Researcher: The target is proline dehydrogenase from Propionibacteriaceae: MSELVMRWAGRDQVRRAAMASPAARELVARYVAGERLDDLVPVLHSLVDKGLLVSVEYLGHPVTALGDAEANRAGYLELITGLAAEGLAKGAEISVRLSLLGQELGAQGEEFALQAARRITRMASNAGALVTLDMSGSEFVDSTLGTWVQLNQDLPSIGATVQAALHRTERDLANLAMPGGRIRLCKGAFRESRAVAFRNRHEIDLAFVRGLRILMKSQAVPLVATHDPRLIAIAEELIRRAGRAPDSYEFQMLYGVRPLELRRLADIGHSARSYVPYGPGWYEYYLHGLVERPDNLALFMRSLMGKR

The starting design is a 70-residue minibinder: MKKSDWGNLTREDTVELLEDFENGIDVDGESMTEDEFLSFYADKEELENPTPFTQIRKIMSFFFAEKHGW

A model of the two together, with the target as the first chain:
Amino acid sequence: MSELVMRWAGRDQVRRAAMASPAARELVARYVAGERLDDLVPVLHSLVDKGLLVSVEYLGHPVTALGDAEANRAGYLELITGLAAEGLAKGAEISVRLSLLGQELGAQGEEFALQAARRITRMASNAGALVTLDMSGSEFVDSTLGTWVQLNQDLPSIGATVQAALHRTERDLANLAMPGGRIRLCKGAFRESRAVAFRNRHEIDLAFVRGLRILMKSQAVPLVATHDPRLIAIAEELIRRAGRAPDSYEFQMLYGVRPLELRRLADIGHSARSYVPYGPGWYEYYLHGLVERPDNLALFMRSLMGKR
Amino acid sequence: MKKSDWGNLTREDTVELLEDFENGIDVDGESMTEDEFLSFYADKEELENPTPFTQIRKIMSFFFAEKHGW
Repeated sequence: MSELVMRWAGRDQVRRAAMASPAARELVARYVAGERLDDLVPVLHSLVDKGLLVSVEYLGHPVTALGDAEANRAGYLELITGLAAEGLAKGAEISVRLSLLGQELGAQGEEFALQAARRITRMASNAGALVTLDMSGSEFVDSTLGTWVQLNQDLPSIGATVQAALHRTERDLANLAMPGGRIRLCKGAFRESRAVAFRNRHEIDLAFVRGLRILMKSQAVPLVATHDPRLIAIAEELIRRAGRAPDSYEFQMLYGVRPLELRRLADIGHSARSYVPYGPGWYEYYLHGLVERPDNLALFMRSLMGKR
Repeated sequence: MKKSDWGNLTREDTVELLEDFENGIDVDGESMTEDEFLSFYADKEELENPTPFTQIRKIMSFFFAEKHGW
């Protein structure tokens, strides 16, 4: 009990320090477009003005009950409405995470997530925006791809994300690589058992390259989601070998992580999309885990105190 | 090829890299230090003139990339 209260109090202190310091706000603003739509809109306009496409990740509240999933569904719908009102929806991508819609709450949660994603995707499509489903851990891959299949039957603009680290991904790509289908390939975010995933970096990199080859030879639209300069160069070469036009693939990178490289790709004629997180959950999702490590917290506090 | 040249790969370097991947040759994934990977996330000026700010920025960029699996 008291340890939980002490940890919570410490997180509140770090949160308040992040909010109070101009240097801290500058660090956070590099990676997160704020809590509210009013914070997001200027960031998206700036990216579009630079010739970048945009994808938006809504950082909702943690989901422990269907009421939380309902609130997060409302957040997605308000996002789409707001982008349309600002003239930003056409060509934008909404990156939807089914766990925010209740996917992990059992069978009722999965059904809610399907219907919520259907409503979100229909509204996005009506506004000229795209939807791509993000991926959770390996135990939810079947649920996510199952949802994708059902939505794709009447909303064919919906894309899916696959993780090169999973043994299954190469087979899943054969089922997903439909003409015009948008498929985001990333390395993978989750620590998985060796029974279901490659564990070392070398094996994951090889799997990513195999996934790239499959996608670049397919009639799908590969969304190459990586910051790794080796894999970017390889993707460029595979794009050239396949003779792909710029509207048949994308490079995608997280907002603020490698902005000069993403801009370089756009400047030389590639389709390049910035993946922009915003929302009320930004601290818990983005910063909390980072600063729980004493070394990182100390460095963060030193950066606030001074010299840049 | 030198690992520090990742930002300046020629097409010939890229073709060689792809062939190494195709043949299953370890392309620095297991041999890279954490500092070498972190350098993906810093520009040249930041690497040459590190401060606490540029160091935490580099760590934040790496953390977010790993968190998304990108």

Where does it sit?

Modeller: Its first helix lies against target Val209, Arg213 and Ile234, its middle reaches target Val257 and Arg258, and its last helix runs past target Tyr31 and Tyr286, leading into a pocket around target His227. All structures and effects on binding here are computational predictions, not measurements.

Researcher: The first design combines Ile59→Leu and Ala65→Leu in the binder's last helix. Ile59 grazes target Leu290, Asn296 and Leu299, and Ala65 grazes target His227 and Leu254. Is it predicted to improve on the start?

Modeller: No, it is a step backward. Both leucines keep those light contacts and Leu65 brushes target Val257, but binder Met60 and Ser61 lose some packing. The swaps may unsettle the helix's fit, though neither can be blamed alone.

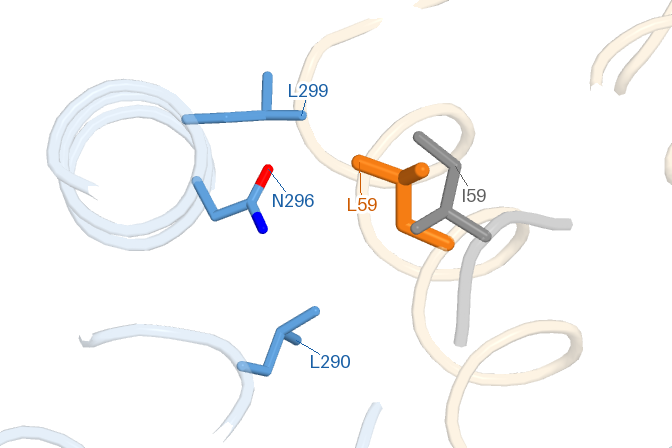
Ile59→Leu beside target Leu290, Asn296 and Leu299, with the old side chain gray, the new one orange and target residues blue. These views use one predicted model apiece and draw its polar contacts as dashes; a bond that most other predictions lack is treated as absent in the text.

Researcher: Binder Ala42, in a loop, has no lasting contact. Does the binder bind better with Ala42→Val?

Modeller: Yes, predicted binding is better, making this the running best. Valine only skims target Val257 and Arg258, but neighboring binder Asp43 now hydrogen-bonds to the backbone of target Leu260 and Glu261. The branched side chain may help position the loop.

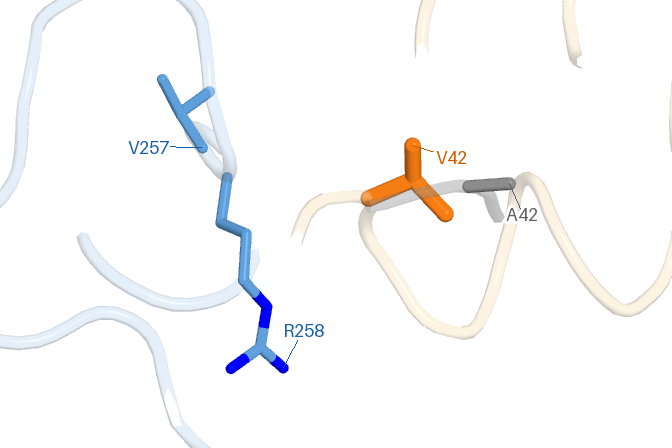
Ala42→Val beside target Val257 and Arg258.

Researcher: Binder Phe53, in the last helix, touches target Ser303 and Lys307. Terminal Trp70 fills the pocket, meeting target Arg184, Cys186, His227, Leu254 and Tyr275, among others. Does Phe53→Glu with Trp70→Phe improve binding?

Modeller: No, the prediction is roughly neutral, so neither is kept. Glu53 finds no partner, while Phe70 retains most pocket contacts. A smaller ring apparently suffices, and Phe53's contacts look dispensable.

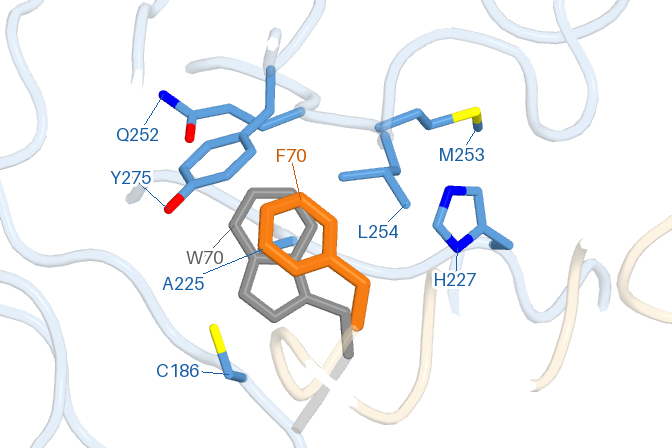
Trp70→Phe among target Cys186, His227, Leu254 and Tyr275.

Researcher: Binder loop residue Pro52 rests against target Arg308. Assess whether Pro52→Val, with Trp70→Met in the pocket, damages binding.

Modeller: It doesn't; predicted binding is stable. Val52 loses the contact. Met70 reaches less of the pocket, but its backbone hydrogen-bonds to target Thr226 and His227, which may help hold the tail.

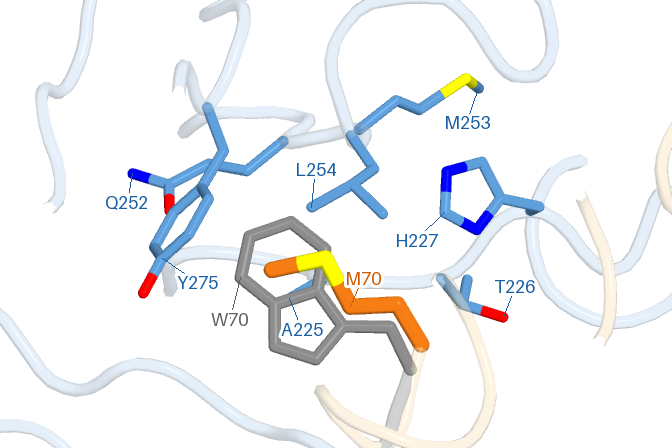
Trp70→Met among target Ala225, Thr226, His227 and Met253.

Researcher: In the binder's last helix, Phe63 contacts target Tyr286, Gly289 and Leu290, and Lys67 hydrogen-bonds to target Tyr285's backbone. With Phe63→Thr and Lys67→Phe, would the binder hold more firmly?

Modeller: No, it is expected to hold about as firmly. Thr63 hydrogen-bonds to target Asn296, and Phe67 lies against target Tyr285 and His288. Packing and polar contacts change places, perhaps balancing out.

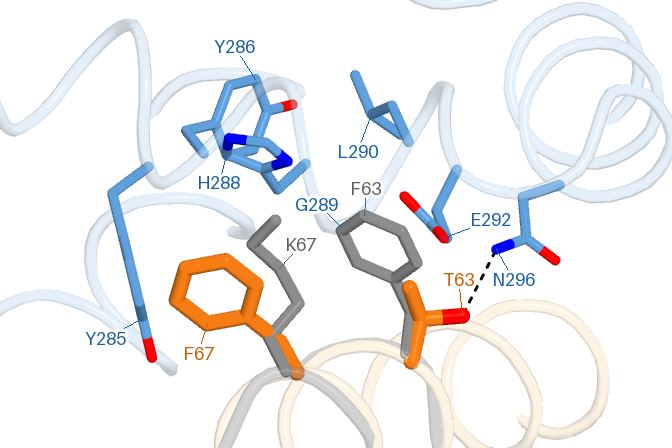
Phe63→Thr and Lys67→Phe near target Tyr285, His288, Gly289 and Asn296.

Researcher: On the same helix, Met60 touches target Leu27 and Tyr31. Is Met60→Trp predicted to improve on the running best?

Modeller: No, they are roughly equal. Tryptophan keeps both partners and adds target Phe300, but binder Arg57 loses its hydrogen bonds to target Tyr31, possibly cancelling the gain.

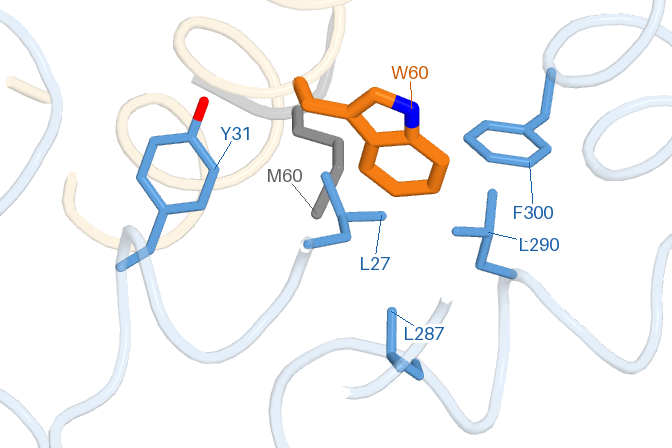
Met60→Trp beside target Leu27, Tyr31 and Phe300.

Researcher: Asp28, in the binder's second helix, forms a salt bridge with target Arg230. Glu66, in its last, grazes target Gly188 and Ala189. Is binding better with Asp28→Trp and Glu66→Asp?

Modeller: Yes, it is predicted to be better, and both join Val42 in the running best. The shorter Asp66 forms a salt bridge with target Arg293. Trp28 only brushes target Arg230, which now pairs with binder Asp26. Adding one bridge while replacing another may explain the gain, but neither swap is isolated.

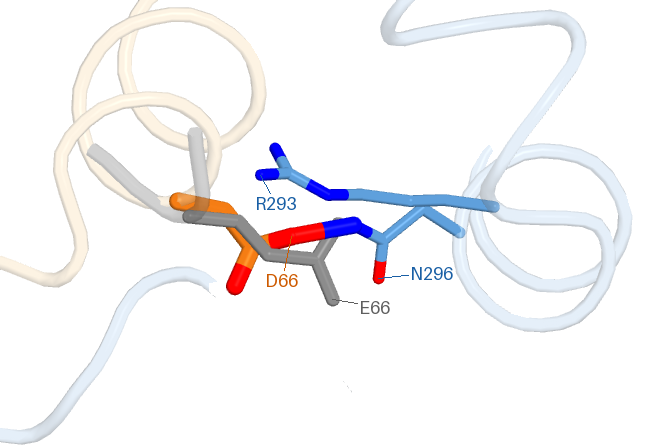
Glu66→Asp near target Arg293 and Asn296.

Researcher: Binder loop residue Asp43 bonds to the backbone of target Leu260 and Glu261, while Phe63 now leans on target Leu290 and Asn296. Assess whether Asp43→Trp with Phe63→Asn damages binding.

Modeller: It does; predicted binding suffers. Trp43 merely skims target Arg258, and Asn63 hardly reaches Phe63's partners. Tryptophan's side chain cannot accept hydrogen bonds as a carboxylate does, a plausible cause, though lost packing at 63 may contribute.

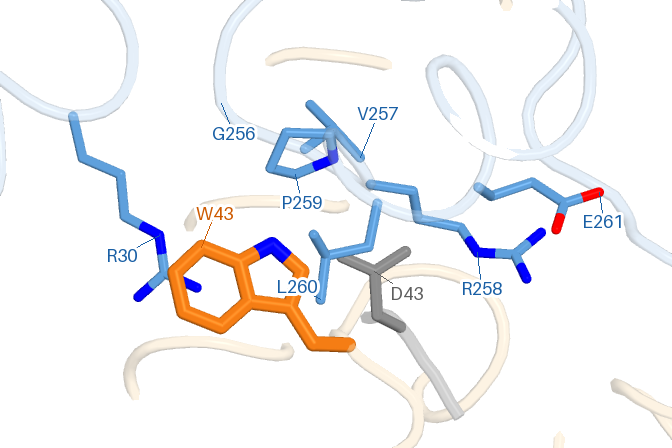
Asp43→Trp beside target Arg258, Pro259, Leu260 and Glu261.

Researcher: Tyr41, in the binder's third helix, sits against target His227 and Val257. Would Tyr41→Glu give a firmer hold?

Modeller: No, the predicted hold is far less firm. The binder shifts, with Glu41 forming a salt bridge to target Arg258 and hydrogen bonds to the backbone of target Leu260 and Glu261. The aromatic ring probably seats the binder in a way these polar contacts cannot replace.

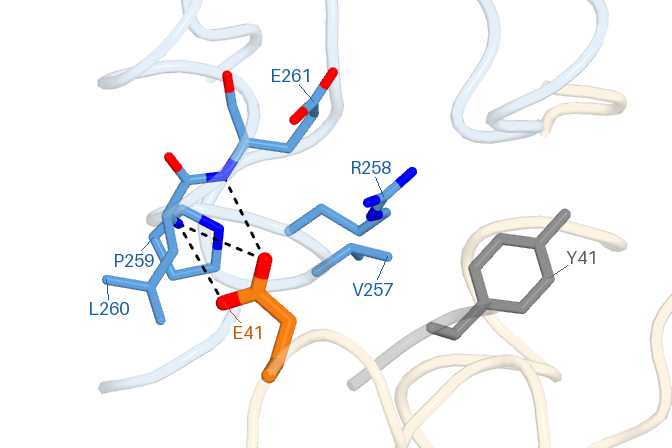
Tyr41→Glu near target Val257, Arg258 and Leu260, with the old binder laid onto the new pose.

Researcher: Gln55, in the binder's last helix, currently has no consistent partner. Is Gln55→Leu predicted to be an improvement?

Modeller: No, it is roughly equal. Leucine finds no partner either, so its hydrophobic surface presumably goes unused.

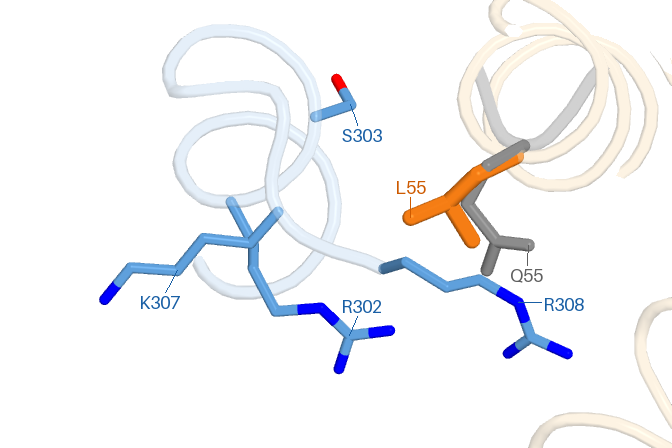
Gln55→Leu with target Arg302, Ser303, Lys307 and Arg308.

Researcher: Binder Val42 skims target Val257 and Arg258. His68, in the last helix, hydrogen-bonds to target Glu57 and touches target Leu254, Tyr275 and Tyr285. Is binding better with Val42→Arg and His68→Arg?

Modeller: No, it is computed to be about the same. Arg42 bonds to the backbone of target Gly256 and Val257. Arg68 forms a salt bridge with target Glu57, but leaves those two tyrosines and approaches target Arg97. Repulsion and lost packing may offset the new bonds.

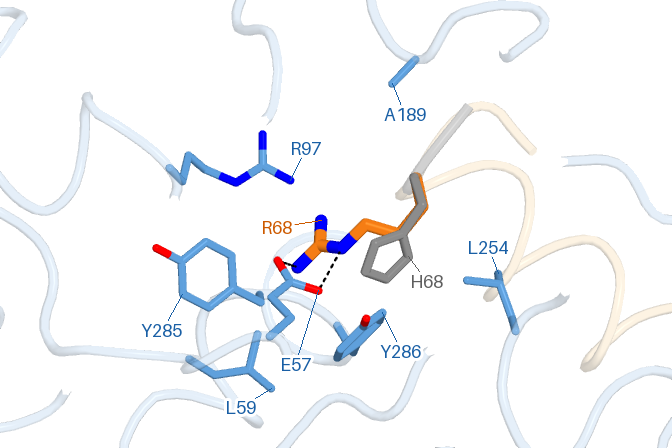
His68→Arg among target Glu57, Arg97, Leu254 and Tyr286.

Researcher: Binder Lys67 rests on target Tyr285, and Trp70 occupies the pocket. Does Lys67→Met with Trp70→Phe improve binding?

Modeller: No, the modelled effect is roughly neutral. Met67 also reaches target Tyr286, Gly289 and Arg293, while Phe70 gives up target Arg184, Cys186 and Leu254. Both positions seem tolerant.

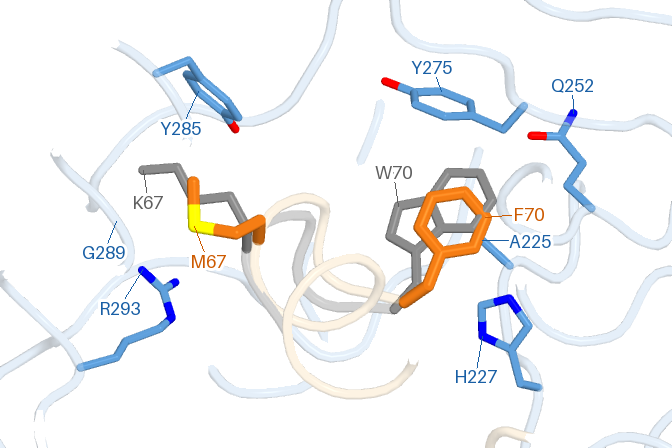
Trp70→Phe and Lys67→Met near target His227, Tyr275, Tyr285 and Arg293.

Researcher: Binder loop residue Leu9 grazes target Pro229 and Ala233, and Glu22, in the first helix, forms a salt bridge with target Arg213. Assess whether Leu9→Ile with Glu22→Arg damages binding.

Modeller: It doesn't; predicted binding holds steady. Ile9 settles against target Pro229, and Arg22 stays against target Arg213 despite their like charges. The contacts don't explain why the reversal is tolerated.

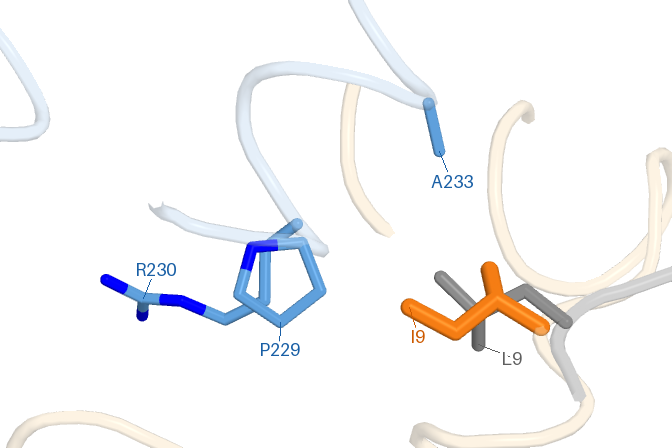
Leu9→Ile beside target Pro229, Arg230 and Ala233.

Researcher: Would the binder hold more firmly with Gln55→Arg, at that unengaged helix position, and Trp70→Phe in the target's His227 pocket?

Modeller: No, about as firmly as before, by prediction. Arg55 remains unengaged and Phe70 keeps most pocket contacts, which probably leaves the interface little changed.

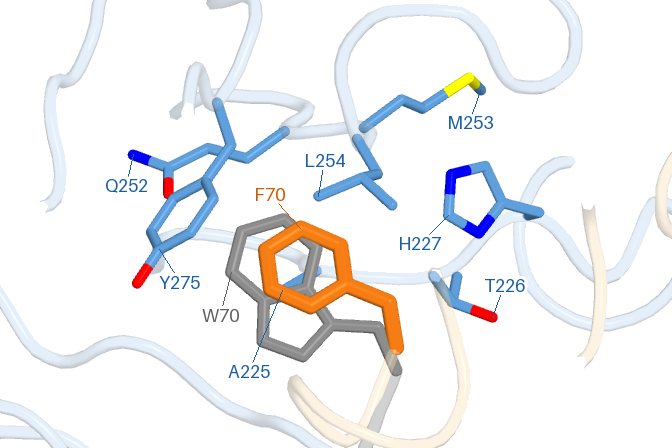
Trp70→Phe among target Ala225, His227, Gln252 and Tyr275.

Researcher: Is Trp70→Phe alone, in that same pocket, predicted to improve on the running best?

Modeller: No, it is roughly equal. Phenylalanine loses target Arg184 and Leu254 but keeps target Cys186, Ala225, His227, Gln252, Met253 and Tyr275. Tryptophan's extra reach appears to add little.

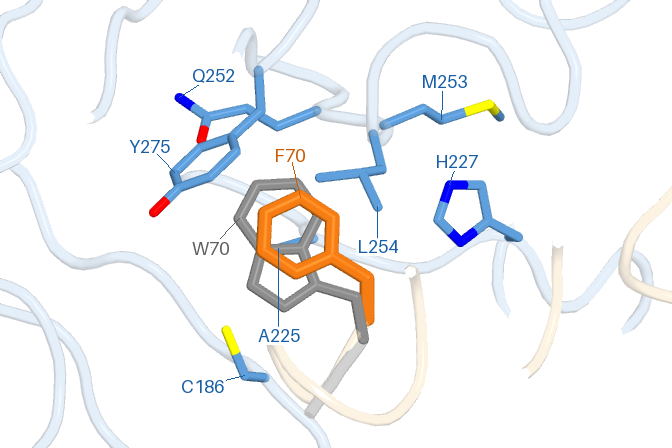
Trp70→Phe among target Cys186, Ala225, Met253 and Leu254.

Researcher: Which design is best overall?

Modeller: The one carrying Asp28→Trp, Ala42→Val and Glu66→Asp, predicted to bind far better than the start: MKKSDWGNLTREDTVELLEDFENGIDVWGESMTEDEFLSFYVDKEELENPTPFTQIRKIMSFFFADKHGW

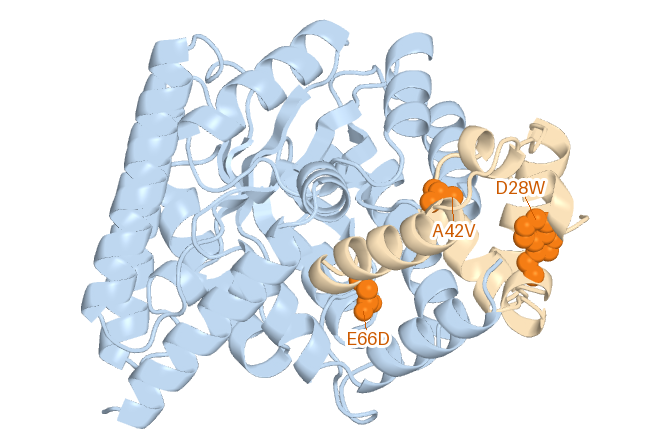
The final complex, with the target pale blue, the binder pale orange and side chains that differ from the start as orange spheres.

Researcher: What does this target want from a binder?

Modeller: The predictions favor aromatic Tyr41 against target His227 and Val257, and a small hydrogen-bond acceptor, Asp43, facing the backbone of target Leu260 and Glu261. At binder position 42 they prefer valine to alanine, with arginine comparable in a paired swap. They also favor Trp28 and Asp66 together, with binder acids meeting target Arg230 and Arg293.

Hydrophobic binder residues Leu17, Leu18 and Phe21 cover target Ile234, and binder Phe64 meets target Tyr31, though no swap tests them. The pocket accepts tryptophan or phenylalanine at binder position 70, and methionine in a paired swap, while extra bulk at 60 or new chemistry at 55 brings no predicted gain. The predictions argue most strongly against glutamate at 41, and also against Trp43 with Asn63 and Leu59 with Leu65.